Substitutions in a minibinder against a RelE/StbE family toxin

The target is a type II toxin-antitoxin system mRNA interferase toxin of the RelE/StbE family, from the Patescibacteria group.

Target sequence: MEIILSHDASKQYKRLPISDKTKINKKLITLYQDPYGGKKLAGELEGIRSLRVWPYCILYAINKKTNMVEMHKIAHRQSVYK

Starting binder sequence: MKPLKLAWKALKKVDDPEQAGFAKDLAITALAMAKKDEKRLKKEGKLSKKDAKMAKMLKKAMRNVIAKDKRIIKENQ

Co-folded model of the target and the binder:
Amino acid sequence: MEIILSHDASKQYKRLPISDKTKINKKLITLYQDPYGGKKLAGELEGIRSLRVWPYCILYAINKKTNMVEMHKIAHRQSVYK
Amino acid sequence: MKPLKLAWKALKKVDDPEQAGFAKDLAITALAMAKKDEKRLKKEGKLSKKDAKMAKMLKKAMRNVIAKDKRIIKENQ
């Protein structure tokens, strides 16, 4: 199962300091081992999972048809849901 | 060693301009984790020859990716 960034997530990732990029990459490798490890969200975010890498949250979805873990948003946890 | 497979998959995306920076960073991180796992498994006597060969191949492939990135940067400047 591959990991890919959306356009928005790619932009958000590029703005991060190197130290935060490193933390995020280490955490994303755990998703490769267990894609369902993130917190399952409900309501309007059903189908989305949340993975915390302080101070950020990563919103991602699992696309079984493409066999990919799709990162949708990388943002500070206070603003990740808007 | 699952980190080795992740590093290989990430290296495939280095040529995608939108994913390239992330893919390189992910591959570097995955390789570092794979090296730690390799050392730990050797100490525990659990490192297979298949995993050792894959780790060697990945290290070589990573050096090639770095060299390729430098050429692409020069050619586009």

Every structure and outcome described here is a computational prediction, and no binding has been measured.

1. The first round makes V65I in helix 3 of the binder, where valine has no steady contact with the target. The variant scores about level with the starting sequence, which remains the working design. Isoleucine also stays off the target, and exchanging one beta-branched hydrophobic residue for another apparently changes little.

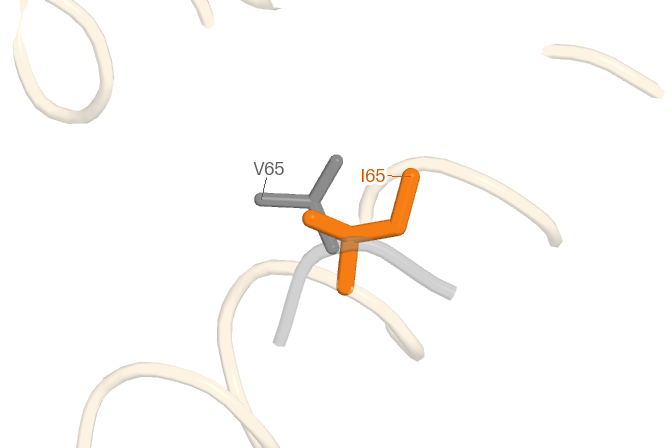
V65I, with the old side chain gray and the new one orange; target residues, blue in the close-ups, are too distant to appear here. Dashes in these pictures mark polar contacts in a single prediction; the text follows the consensus of the predictions, so the two can differ.

2. K24L replaces a helix 2 lysine that makes no lasting target contact. The predicted effect is positive, and K24L enters the working design. Leucine does not engage the target either, but helix 1 changes partners: binder L6 meets target Q33, A10 meets target Y32, and K12 hydrogen-bonds to the target's I3 backbone, while K13 loses its salt bridge to target E2. Leucine may act indirectly, through the packing of the binder's helices.

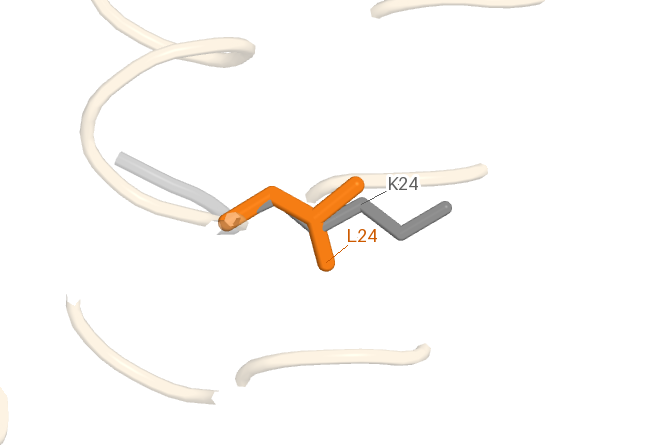
K24L, with no target residue near enough to draw.

3. L26Y puts an aromatic ring in place of a helix 2 leucine lying against target N25, I29 and Y32. It scores below the working design. Tyrosine keeps N25 and I29 and reaches target I3 and L28, but loses Y32, and binder K12 gives up its hydrogen bond. The larger ring probably fits this mostly hydrophobic patch less well.

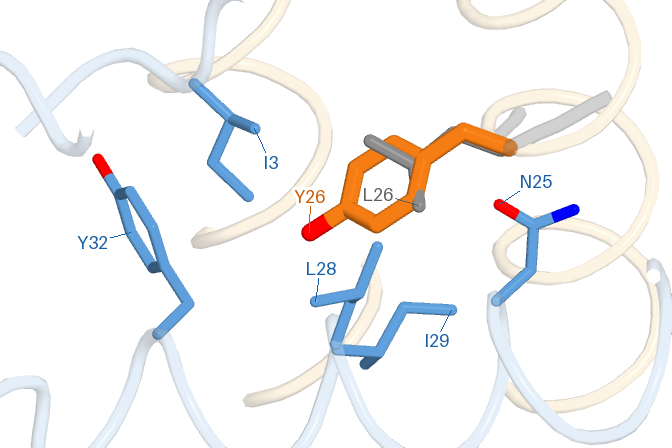
L26Y among target I3, N25, L28, I29 and Y32.

4. E18D shortens a helix 2 glutamate that hydrogen-bonds to target H7. The predicted effect is negative. Aspartate keeps that bond, rests against target H7 and S10, and adds a backbone hydrogen bond with S10. However, the binder shifts, and helix 1 loses contacts with target Y32 and Q33. The shorter acid may satisfy its neighbors at the expense of more distant packing.

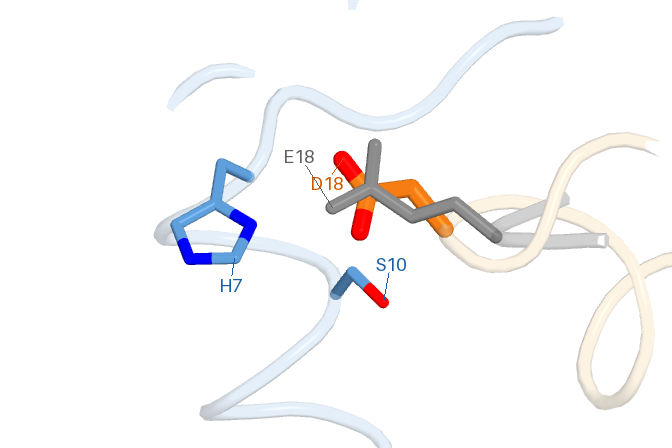
E18D beside target H7 and S10.

5. E18Y exchanges the same glutamate, the partner of target H7, for tyrosine. This variant scores below the working design. The ring lies against target H7 and S10 without the hydrogen bond, and binder A10 and K12 lose their contacts with target Y32 and I3, respectively. Again, a change here seems to disturb helix 1.

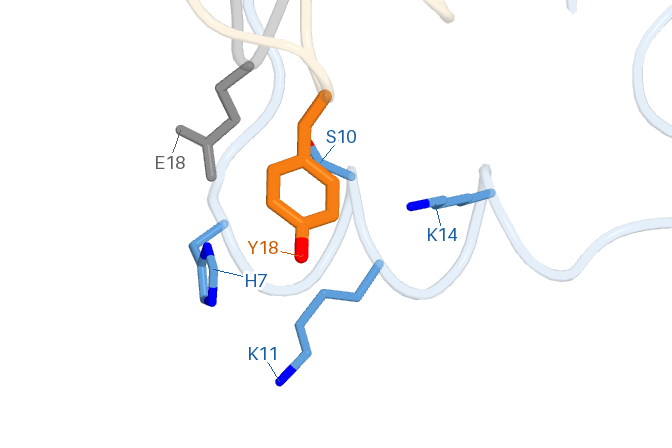
E18Y with target H7, S10, K11 and K14.

6. Q19I removes a helix 2 glutamine that hydrogen-bonds to the backbone of target L5. The predicted effect is strongly negative, and the binder can no longer be placed with confidence. L5 lies in a strand, and the likely explanation is that a hydrocarbon side chain cannot pair with its backbone as an amide does.

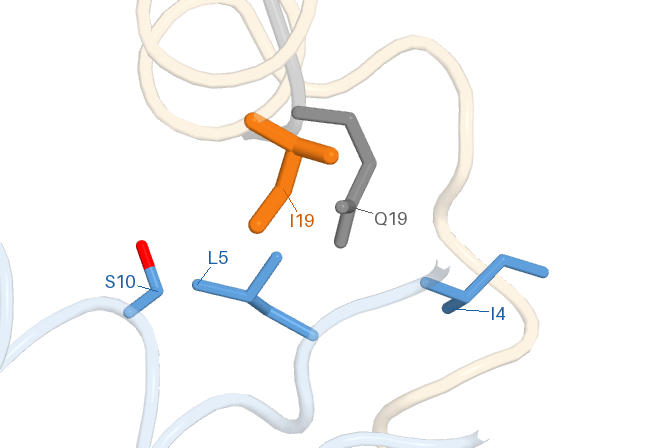
Q19I near target I4, L5 and S10.

7. L26N substitutes a small amide for the binder leucine that touches target N25, I29 and Y32. The variant scores far below the working design, and no reliable arrangement of the complex emerges. Burying a polar group here is probably costly. Together with L26Y, this suggests a preference for a nonpolar side chain of moderate size.

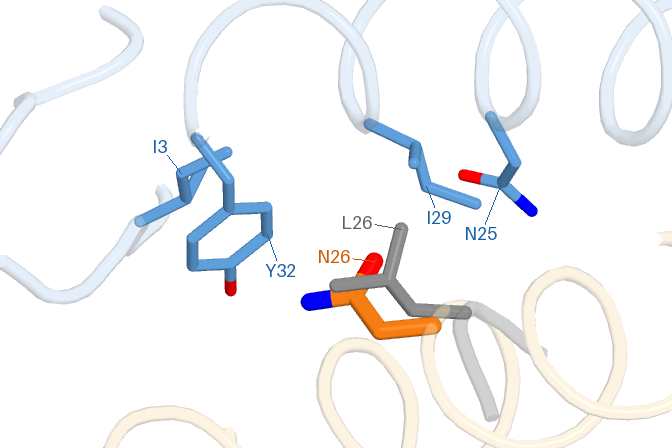
L26N, overlaid on the earlier design's pose, with target I3, N25, I29 and Y32.

8. K9L alters a helix 1 lysine resting on target Y32. The predicted effect is neutral, so the working design keeps lysine. Leucine touches the same tyrosine, which suggests that the contact depends on a stretch of hydrocarbon more than on charge.

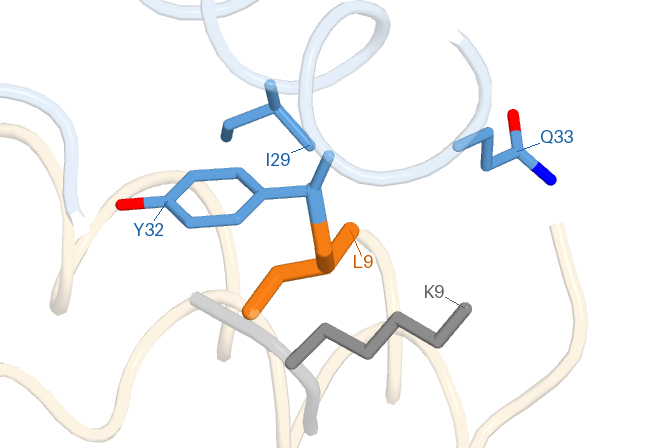
K9L alongside target I29, Y32 and Q33.

9. V65L returns to the helix 3 valine that lies off the interface. It scores far above the working design, which now carries both K24L and V65L. Leucine has no steady target contact, but binder P3 gains target Q33 and A7 gains target Y32. Meanwhile, binder K9 leaves Y32, and K12 and E18 lose their hydrogen bonds to the target. Leucine's shape may adjust the helical bundle and seat the start of helix 1 better. Isoleucine brings no such gain in round 1, though that comparison lacks K24L.

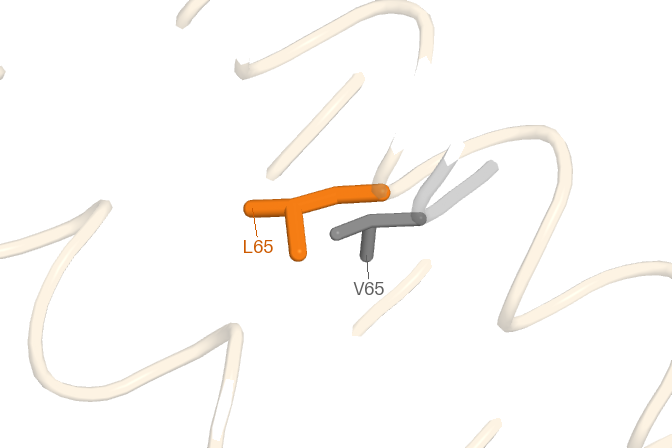
V65L, with no target residue within drawing distance.

10. E18D is tried on the new working design, in which the glutamate has no persistent target partner. The predicted effect is strongly negative. Aspartate hydrogen-bonds with target H7 and S10 as before, while binder K2, P3 and L6 all part from target Q33. As in round 4, local polar contacts appear to be a poor trade for helix 1 packing.

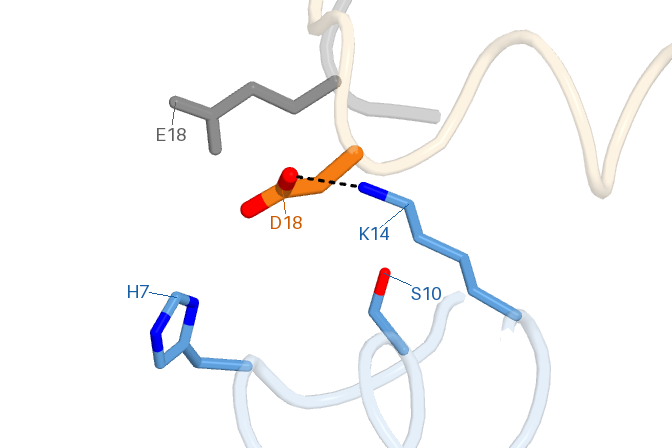
E18D with target H7, S10 and K14.

11. K68Q removes the charge from a helix 3 lysine with no steady target contact. The result scores far below the working design. Glutamine is likewise off the interface. Binder E18 regains target H7 and L26 regains target I29, but the P3 and A7 contacts from round 9 disappear. An indirect effect on helix 1 is plausible, although the contacts do not show how it would arise.

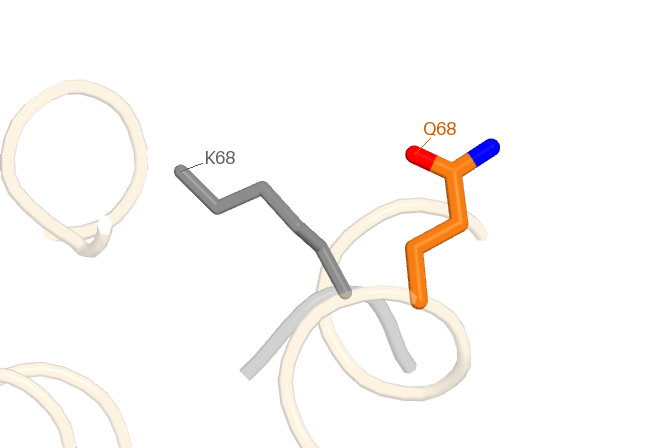
K68Q, with the old binder overlaid on the new pose and no target residue close enough to show.

12. A10Y enlarges a helix 1 alanine that sits against target E2 and Y32. A large negative effect is predicted. Tyrosine loses both partners and touches target M1 instead. The helix probably approaches too closely here to leave room for a ring.

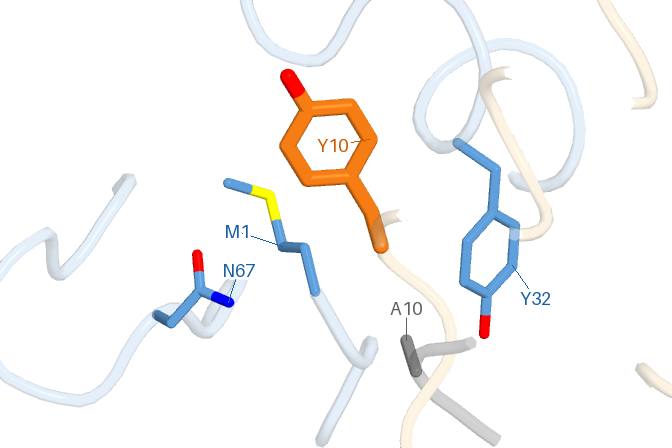
A10Y, with the old binder overlaid on the new pose, near target M1, Y32 and N67.

13. D25E lengthens a helix 2 aspartate that both touches and hydrogen-bonds to target Y13. The substitution scores far below the working design. Glutamate still touches Y13 but loses that bond, forming a backbone hydrogen bond with target N25 instead. Binder T29 also bonds to N25, while P3 and A7 lose target Q33 and Y32. Since the charge is unchanged, the reach of the carboxylate is likely what matters.

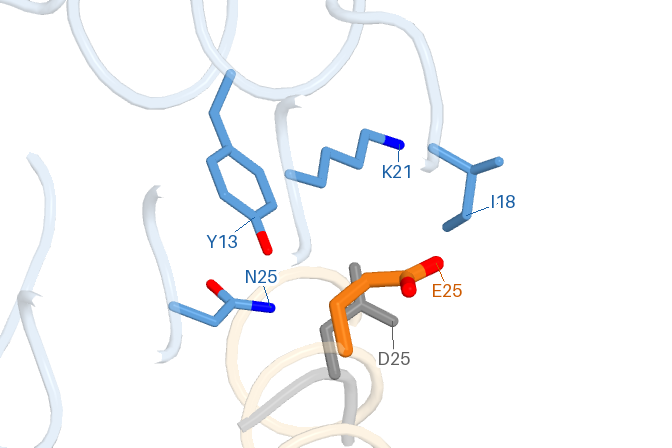
D25E among target Y13, I18, K21 and N25.

14. K60I places a branched hydrophobic residue at a helix 3 lysine that has no regular target partner. Its predicted effect is strongly negative. Isoleucine gains no partner of its own. Binder K13 recovers its salt bridge to target E2 and E18 its bond to target H7, yet binder K2, P3 and L6 all leave target Q33. The restored polar pairs apparently cannot make up for that loss.

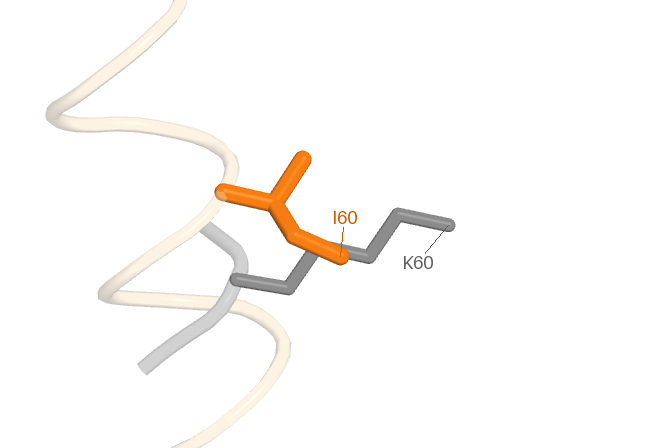
K60I, with the old binder overlaid on the new pose and no target residue in range.

15. L11W introduces tryptophan at a helix 1 leucine that only grazes target Y32. The variant scores far below the working design. Tryptophan finds no steady target contact, and the binder moves: helix 2 gains contacts with target I3 and I29, while binder K2 and P3 lose target Q33 and L6 loses Y32. The bulky indole may disrupt the way the binder's helices fit together.

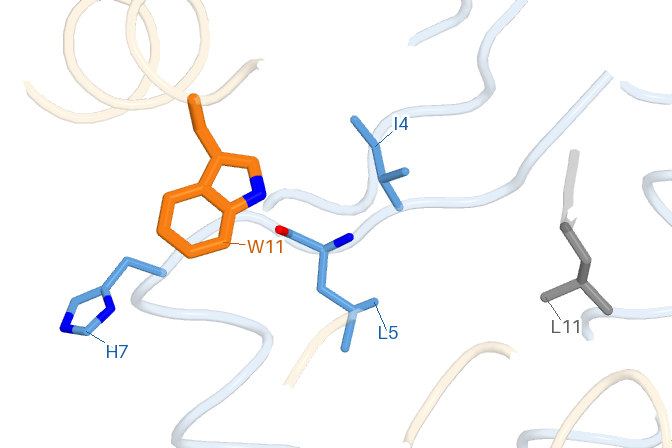
L11W, with the old binder overlaid on the new pose, and target I4, L5 and H7.

16. Q19A trims the binder glutamine that now lies against target I4 as well as bonding to the L5 backbone. The predicted effect is strongly negative, leaving the binder's position uncertain. Alanine and isoleucine both fare badly here, which points to loss of the amide, more than size, as the cause.

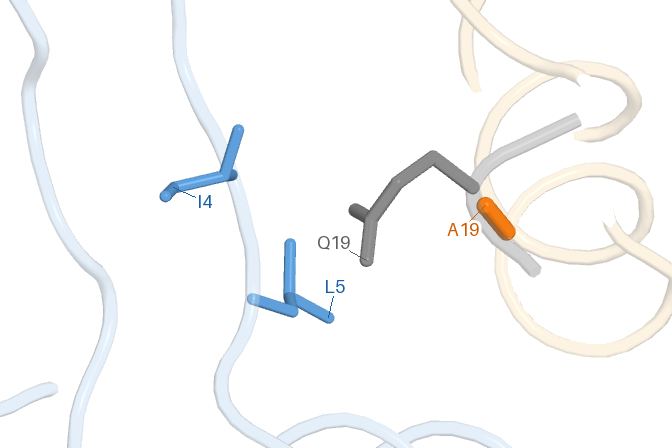
Q19A beside target I4 and L5.

The best design overall is that of round 9, carrying K24L and V65L. It scores far above the starting binder, and its interface is predicted with confidence.

Final binder sequence: MKPLKLAWKALKKVDDPEQAGFALDLAITALAMAKKDEKRLKKEGKLSKKDAKMAKMLKKAMRNLIAKDKRIIKENQ

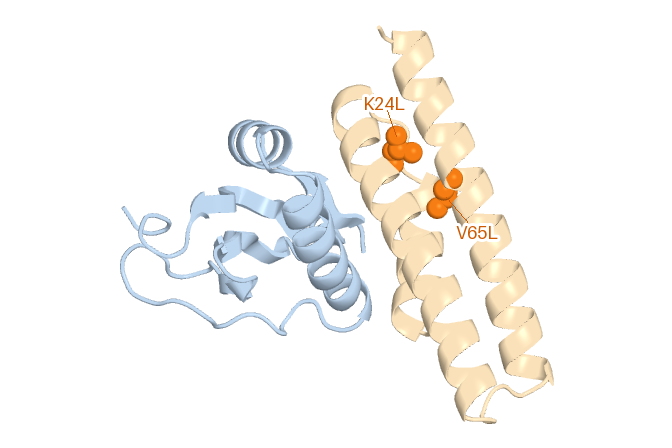
The final complex, with the target pale blue, the binder pale orange, and the side chains changed by K24L and V65L as orange spheres.

The predictions favor a binder that meets this target with two helices. On helix 2, they favor glutamine at 19 to bond with the target's L5 backbone, a short acid at 25 to bond with target Y13, and leucine over tyrosine or asparagine at 26. Binder F22 lies among target I3, L5, Y13 and L28, while T29 and M33 cover target K26 and I29. These three look suited to their packing roles, but none is varied here.

On helix 1, binder K2, P3, L6, A7 and A10 together cover target Y32 and Q33. Position 10 favors a small residue, whereas position 9 accepts lysine or leucine in the one background tried. Away from the interface, leucines at 24 and 65 improve the predictions, probably by positioning the contact helices.

The predictions disfavor bulky rings at binder positions 10 and 11, aspartate or tyrosine at 18, and the tested replacements of K60 and K68, even though neither lysine steadily touches the target. They repeatedly go against designs that add hydrogen bonds while giving up helix 1 packing on target Y32 and Q33.